# Design review: a minibinder against a bacteriophage CI repressor

The surface under review belongs to a bacteriophage CI repressor from Betaproteobacteria, and the sequence used may be a single domain of it. It takes in the loop at the N-terminus, the short helix that follows and the turn beyond that helix, along with a few residues from later in the chain. A 63-residue minibinder covers it, chiefly with its first two helices.

Target sequence: MRNMPYANFKVSTADLIFAISTKPESELAEILGTNPRQINKWQTGLEPIPRSIYLLARFYVNGIVPFGEWKDWTLAEQSIIPPHGNKKACARMEEVLFIDHYRKDRMLCNSQYTLIESLIKQRNFYKNQCGLEAKYGLMLATVFREKDPPTPMTQSY

Starting binder: SAHFARKLQSYLDRIEADPDLPPAEARQLARDIAELVDRYPGSREPDMRRVRAEAERLMRKFA

Computed backbone of the complex, before any changes:
């Protein structure tokens, strides 16, 4: 029974597996600058995986940035993907190239929202004023109706 | 993706067969492998789905 991949630095076994097991040994050996027999030794736990190899594999095999403010972001074929990412937060390369258009659209959207809020406040003000005028008009109609002369005919009401 | 699925299955077989691996560690490794499958771009391919299912079985076995 062969052991699991391991390292002499702090890292999960799953991350080690992902770094060195996603591709055939000959392809990994070319990317990592070694030979397929060495890849097999790391995959089977016969030798510890050096930190340098882990970081190289993480970046060049899987596209996961190992440094800077972009640490743990993934550079996929046509997109950038944030760590622990909501898939809605990933960006396609074409979207990055057009970021200025998205910024302008957001500024317009914010301006339209502000205008809508102002128009709602105006509508509510005039709606309230119309309600007050209807009450005043009703009071006036009541007063003038009571002062109308009575009908002189024999009609009963 | 077929290659990666075969490698993951081999690791799950080693986890199940290792008498010196504590059950809690075996369960965590199986969970980690299931999460790897979920992150992998070909996670919906049949061979990766079978690996995912096997990882879940081991999580239950070592619960």
């Amino acid at each position: 029974m062969r052991n699991m991949p391991y390292a002499n630095f702090k890292v999960s076994t799953a991350d080690l597996i992902f770094a060195i097991s996603t591709k055939p040994e000959s392809e990994l050996a070319e990317i990592l600058g070694t030979n397929p027999r060495q890849i097999n030794k790391w995959q089977t736990g016969l030798e510890p995986i050096p930190r340098s190899i882990y970081l190289l594999a993480r970046f060049y095999v899987n596209g996961i940035v190992p440094f800077g403010e972009w640490k743990d972001w993934t550079l996929a074929e046509q997109s950038i993907i944030p760590p622990h990412g909501n898939k809605k937060a990933c960006a396609r390369m074409e979207e990055v190239l057009f970021i200025d258009h998205y910024r302008k659209d957001r500024m317009l959207c914010n301006s339209q929202y502000t205008l809508i809020e102002s128009l709602i406040k105006q509508r509510n003000f005039y709606k309230n004023q119309c309600g007050l005028e209807a009450k005043y008009g009703l009071m006036l109609a009541t007063v003038f109706r009571e002062k109308d002369p009575p009908t002189p005919m024999t009609q009963s009401y | 993706s077929a290659h990666f699925a075969r490698k993951l299955q081999s690791y799950l077989d080693r986890i199940e067969a290792d008498p010196d691996l504590p059950p809690a560690e075996a369960r965590q490794l199986a969970r980690d492998i299931a999460e790897l499958v979920d992150r992998y771009p070909g996670s919906r391919e049949p061979d990766m789905r079978r690996v995912r299912a096997e990882a879940e079985r081991l999580m239950r076995k070592f619960a």

Every complex here is a computed model, and every outcome is a prediction drawn from such models, not a measurement.

At the outset, binder helix 1 runs from H3, beside target K23 and P24, to R14 and I15, beside target N3 and M4. Helix 2 faces the target helix spanning T13 to F18. Each step mutates the binder and compares the variant with the parent, meaning the best design so far.

## 1. K7→F

With K7→F, predicted binding suffers badly. In the parent, this helix 1 lysine forms a salt bridge with target E25 and a hydrogen bond to target Q43. The variant cannot be placed on the target with confidence, so its contacts are unknown. Phenylalanine can make neither polar interaction and brings a rigid ring to a polar spot, but this step alone cannot say which matters more.

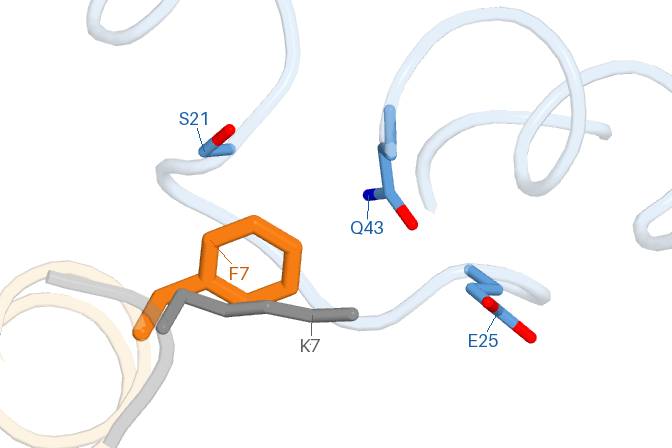
Binder K7→F near target S21, E25 and Q43, with the old side chain in gray, the new one in orange and target residues in blue. Throughout, dashed lines are the polar contacts of just the one model drawn; the text counts only contacts that most of the models share.

## 2. L8→Y

The L8→Y variant is predicted to be a worse binder than the parent. Binder L8, on helix 1, only grazes target I17, and the tyrosine version yields no reliable model of the complex. So light a contact need not mean spare room: the larger ring may crowd the interface or disturb the binder's own packing.

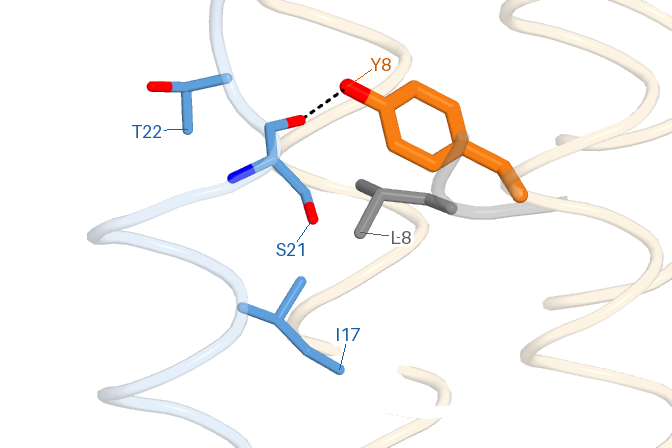
Binder L8→Y with target I17, S21 and T22.

## 3. K7→N

For K7→N, computed binding moves neither up nor down to speak of. The asparagine gives up the lysine's links to target E25 and Q43, and instead rests against target S21 and hydrogen-bonds to its backbone. Binder Y11 also gains packing on S21. The salt bridge therefore appears replaceable, which points to the ring as the likelier trouble in step 1. The parent keeps its lysine.

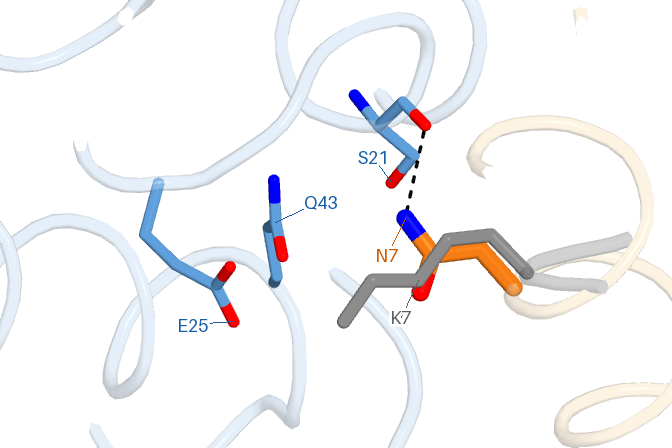
Binder K7→N with target S21, E25 and Q43.

## 4. F4→I

On F4→I, modelled binding declines. The parent's phenylalanine, near the start of helix 1, lies across target F18, S21 and T22. Isoleucine touches T22 and K23 but leaves F18 and S21.

Nearby, binder H3 loses its packing and backbone hydrogen bond with target K23, and binder R14 loses its bond to the backbone of target N3. Binder K7 picks up packing on target Q43, and Y11 on target N3 and S21, without making up the difference. A shorter, branched side chain probably cannot cover the patch as the ring does.

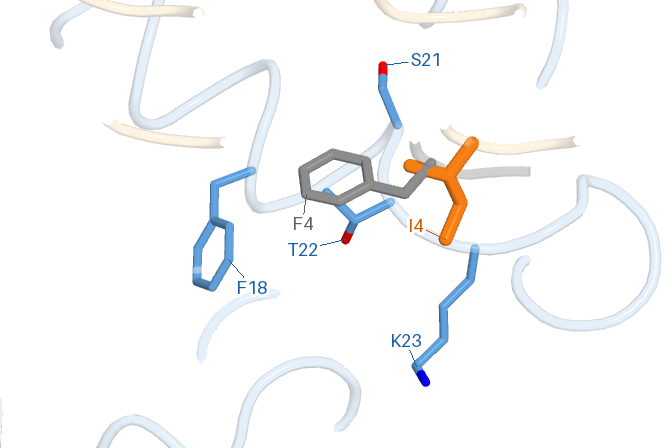
Binder F4→I with target F18, S21, T22 and K23.

## 5. K7→M

The K7→M variant is expected to bind about as well as the parent. Methionine packs against target Q43 with no salt bridge or hydrogen bond, while binder Y11 again gains contact with target S21. Position 7 thus seems to need neither charge nor polarity. Methionine is slender and flexible like lysine, which may be why it fits where phenylalanine does not. It is not carried forward.

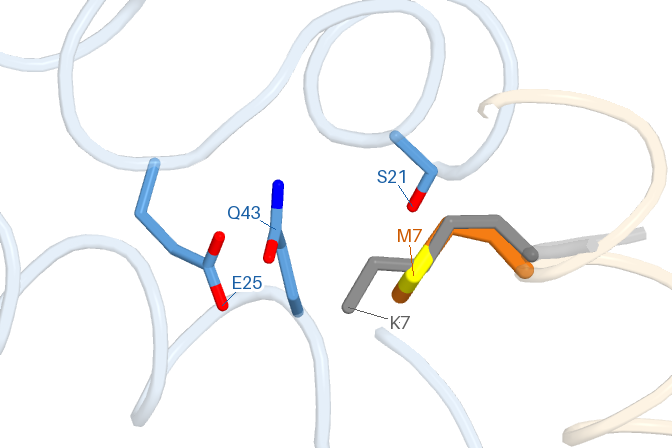
Binder K7→M with target S21, E25 and Q43.

## 6. K7→R, Y11→L, R14→L and I15→Y

Taking K7→R, Y11→L, R14→L and I15→Y together, the predicted direction is downward. No dependable docked arrangement emerges, so only the old contacts can be examined.

Binder Y11 packs on target M4, P5 and I17, and hydrogen-bonds to target S21 and the Q43 backbone. Binder R14 bonds to the target N3 backbone, I15 leans on target M4, and K7 reaches target E25 and Q43. Leucine cannot supply the side-chain hydrogen bonds of tyrosine or arginine, a plausible cost, but no single mutation can be blamed.

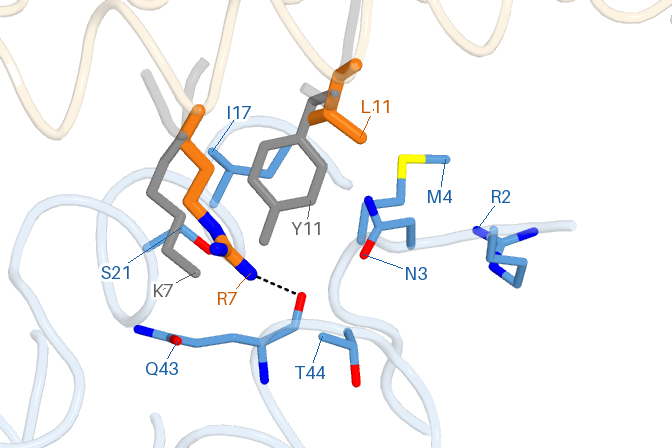
Binder Y11→L and K7→R with target residues including M4, I17, S21 and Q43.

## 7. F4→Q

With F4→Q, predicted binding falls sharply. The ring that covers target F18, S21 and T22 gives way to a flexible polar amide, and the modelled complex becomes too uncertain to read. Together with the isoleucine result, this suggests that position 4 needs a broad nonpolar face. Keeping the greasiness without the shape is costly, and giving up both is costlier.

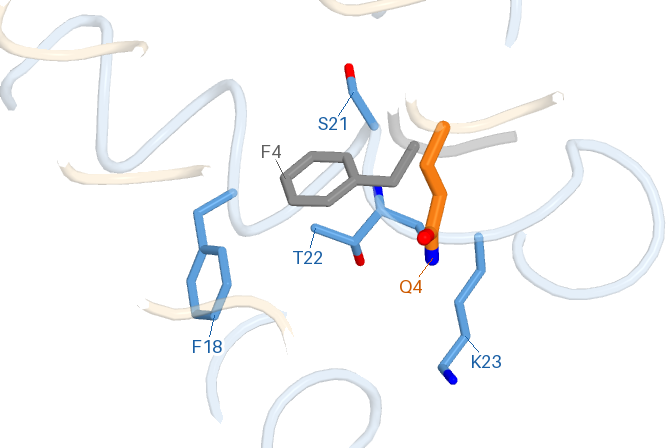
Binder F4→Q with target F18, S21, T22 and K23.

## 8. E25→K

The variant carrying binder E25→K is predicted to be a better binder than the parent. This helix 2 position, distinct from the target's own E25, makes no lasting contact with the target as either residue.

Elsewhere, the hydrogen bond to the target Q43 backbone passes from binder Y11 to R14, and binder I15 comes off target M4. These shifts do not explain the gain. The charge reversal may act through longer-range electrostatics or the binder's own fold. K25 is carried forward in the new parent.

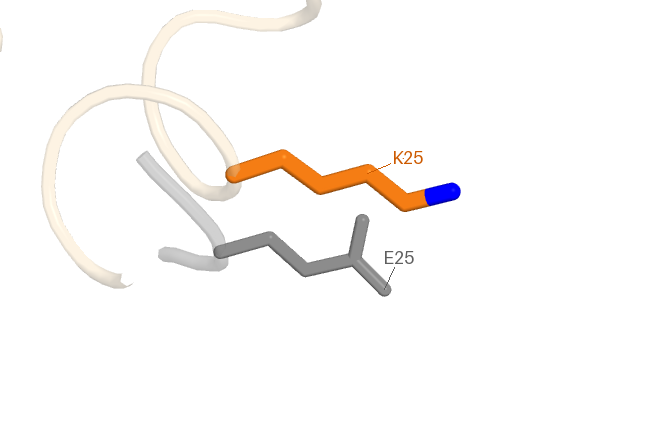
Binder E25→K, with no target residue close enough to be drawn.

## 9. P19→A

For P19→A, the computed trend is flat. Binder position 19 lies in the loop between helices 1 and 2, and neither residue holds a steady contact with the target. Proline's backbone rigidity seems not to be essential here, though the parent retains it.

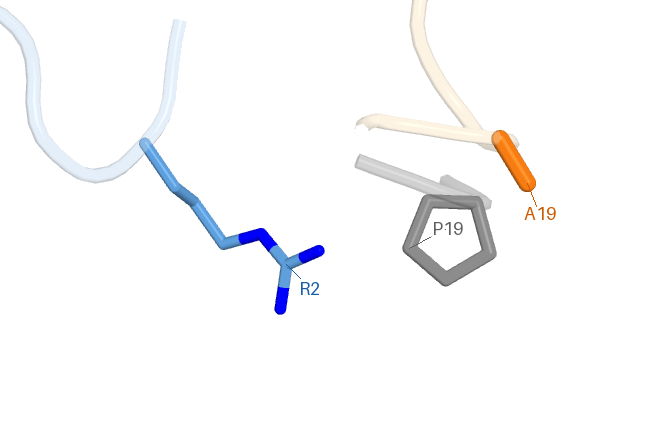
Binder P19→A with target R2.

## 10. L36→Q

On L36→Q, predicted binding improves. In the parent, this helix 2 leucine packs against target A14, I17 and F18. Glutamine keeps the F18 contact, lets go of the other two and hydrogen-bonds to target D15.

Binder L8 now reaches target F18, I15 returns to target M4, and Y11 trades its bond to target S21 for one to the Q43 backbone. Glutamine plausibly suits the border between a nonpolar patch and an acid: its methylenes can lie against the ring while its amide serves the carboxylate. Q36 joins K25 in the parent.

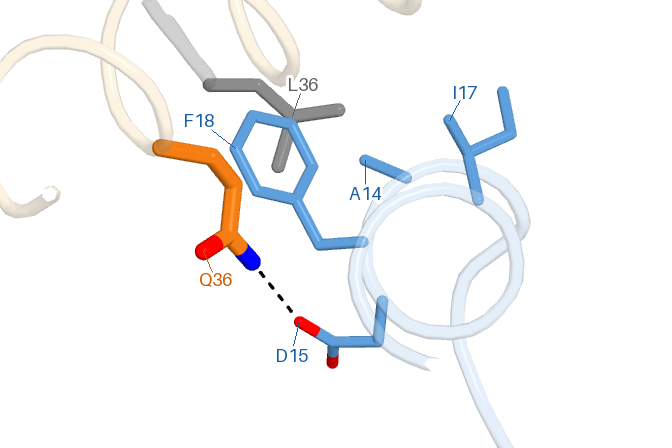
Binder L36→Q with target A14, D15, I17 and F18.

## 11. D32→G

The D32→G variant is expected to bind less well than the parent. Both residues merely brush target A14 from helix 2. Binder Q36 gains packing on A14, while binder L8 loses target F18. The direct contact explains little. Glycine tends to destabilize helices, so a looser helix 2 is a reasonable guess at the cause.

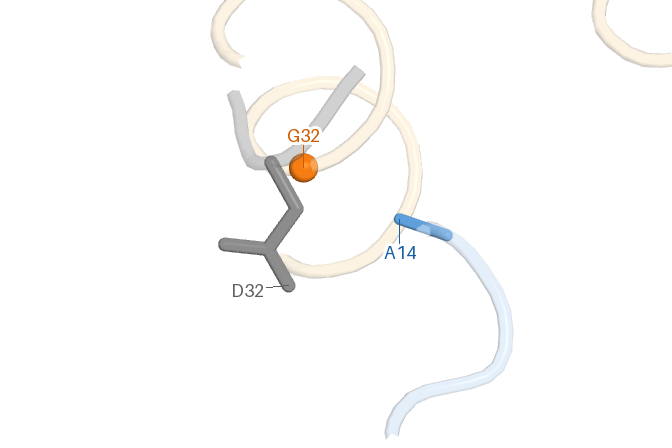
Binder D32→G with target A14.

## 12. F4→L, L29→F, D32→Y and D38→E

For F4→L, L29→F, D32→Y and D38→E combined, predicted binding heads steeply downward. The variant finds no trustworthy position on the target.

In the parent, binder F4 covers target F18, S21 and T22, and L29 packs on target M1, T13 and A14. Binder D32 skims A14, and D38 has no steady partner. Losing the ring at position 4 fits the earlier declines there, and new rings at 29 and 32 could crowd the target helix. The effects cannot be separated.

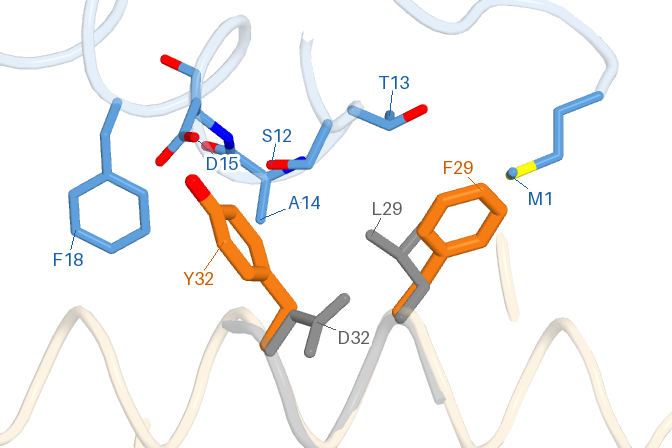
Binder L29→F and D32→Y, overlaid on the parent's pose, with target residues including M1, T13 and A14.

## 13. P19→E

With P19→E, modelled binding is essentially unaffected. Although target R2 is in the vicinity, the glutamate forms no stable contact, just as proline and alanine form none. Placing an opposite charge nearby on a loop does not guarantee a salt bridge. Proline stays.

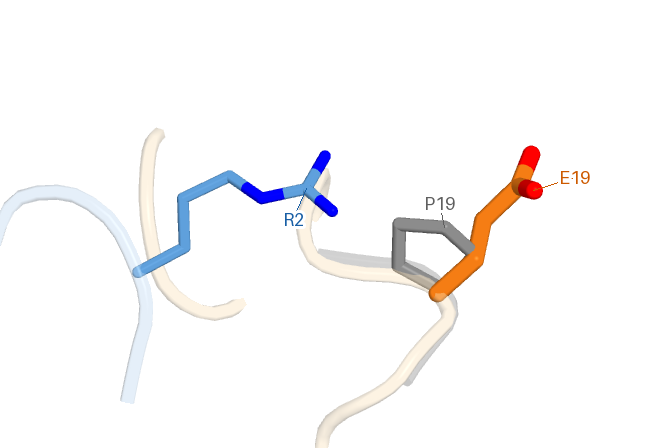
Binder P19→E with target R2.

## 14. K7→Y

The K7→Y variant is predicted to be a far worse binder than the parent. Its contacts look respectable: in place of the lysine's salt bridge and hydrogen bond, tyrosine packs on target S21 and Q43 and hydrogen-bonds to target E25. Binder Y11 regains its bond to S21, while binder P41 loses contact with target I81.

Those changes hardly account for so large a drop. Still, both aromatic residues tried here fare badly while asparagine and methionine are tolerated, which suggests that a bulky ring hinders the seating of helix 1.

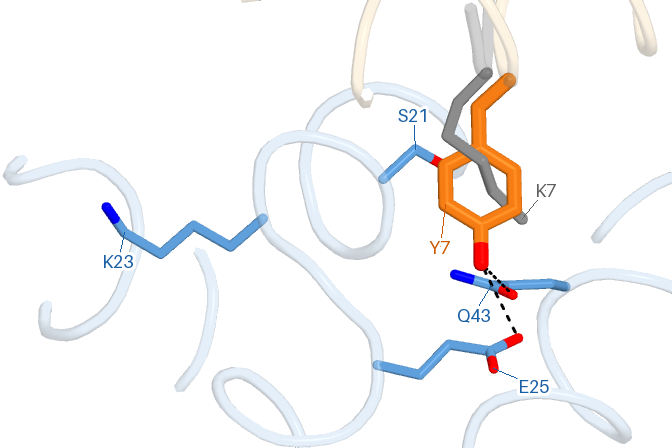
Binder K7→Y with target S21, K23, E25 and Q43.

## 15. S10→F, R14→Q, V37→I and R44→D

For S10→F, R14→Q, V37→I and R44→D together, the predicted direction is upward. On helix 1, binder S10 has no steady contact, whereas F10 packs on target N3. Binder Q14 packs on and hydrogen-bonds to N3, giving up the arginine's contact with target M4 and its bond to the Q43 backbone.

On helix 2, I37 packs against target F18, which valine only grazes. In the following loop, R44→D removes a positive charge from beside target K87, although the aspartate makes no steady contact. Binder P19 also gains packing on target R2, and Q36 on target A14.

Fuller packing and less repulsion could both help, but no mutation is tested alone. All four are carried forward.

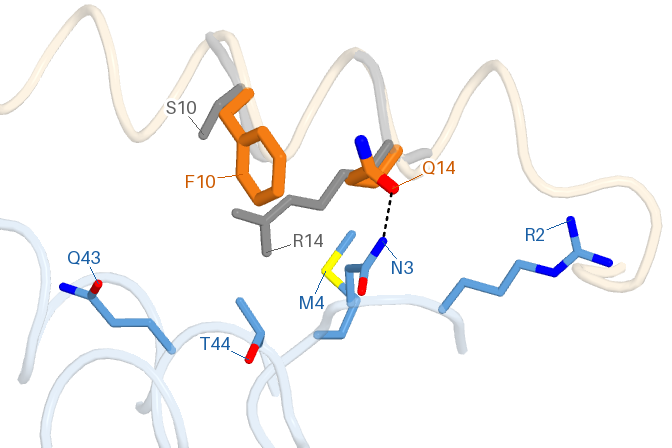
Binder R14→Q and S10→F with target residues including N3, M4 and Q43.

## 16. A34→R

On A34→R, predicted binding stays about level. Neither residue at this helix 2 position engages the target steadily. Binder P19, Q36 and I37 lose their packing on target R2, A14 and F18 respectively, so those contacts may be marginal. The arginine is not kept.

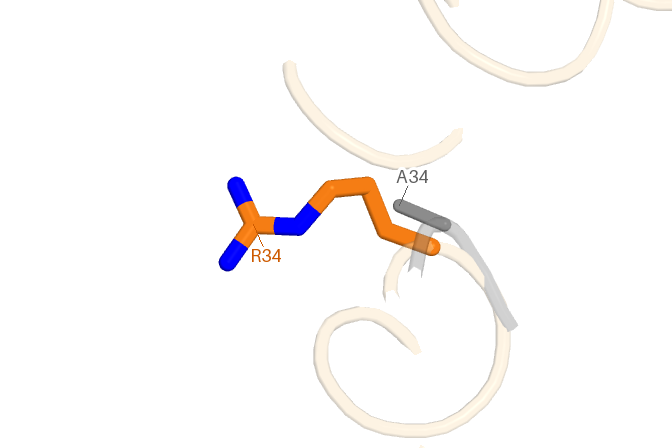
Binder A34→R, with no target residue close enough to be drawn.

## The best design and what the target wants

The best design is the variant from step 15, carrying S10→F, R14→Q, E25→K, L36→Q, V37→I and R44→D. Its modelled interface is confident, and it is predicted to bind far better than the starting design.

Final binder: SAHFARKLQFYLDQIEADPDLPPAKARQLARDIAEQIDRYPGSDEPDMRRVRAEAERLMRKFA

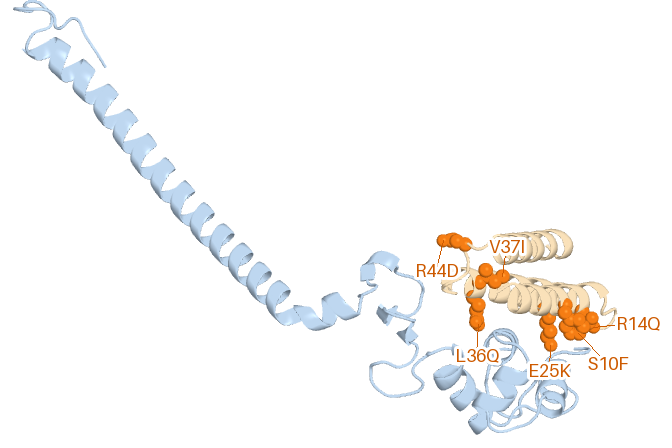
The final complex, with the target in pale blue, the binder in pale orange and the side chains that differ from the start as orange spheres.

The predictions favor a binder that surrounds target F18 with nonpolar packing. The clearest preference is for phenylalanine at binder position 4, lying across target F18, S21 and T22, joined at F18 by L8 and I37. At position 36 they favor glutamine over leucine, probably because it can touch F18 while hydrogen-bonding to target D15. Position 7, by target E25 and Q43, accepts lysine, asparagine or methionine and does not need its salt bridge.

Along the target's N-terminal loop, the favored design sets F10 and Q14 against N3, Y11 against M4 and P5, and I15 against M4. Binder loop residues D18 to L21 meet target M1 and R2, including a salt bridge from D20 to R2. At the other target segments, binder H3 holds K23 and P24, and L29 holds T13 and A14. None of these side chains is shown to be necessary on its own, and the same caution applies to removing the positive charge near target K87. Lysine at binder position 25 is favored for reasons the contacts leave open, while positions 19 and 34 tolerate the changes tried.

The predictions argue against replacing the ring at binder position 4, putting an aromatic residue at 7, enlarging 8 to tyrosine, or placing glycine at 32.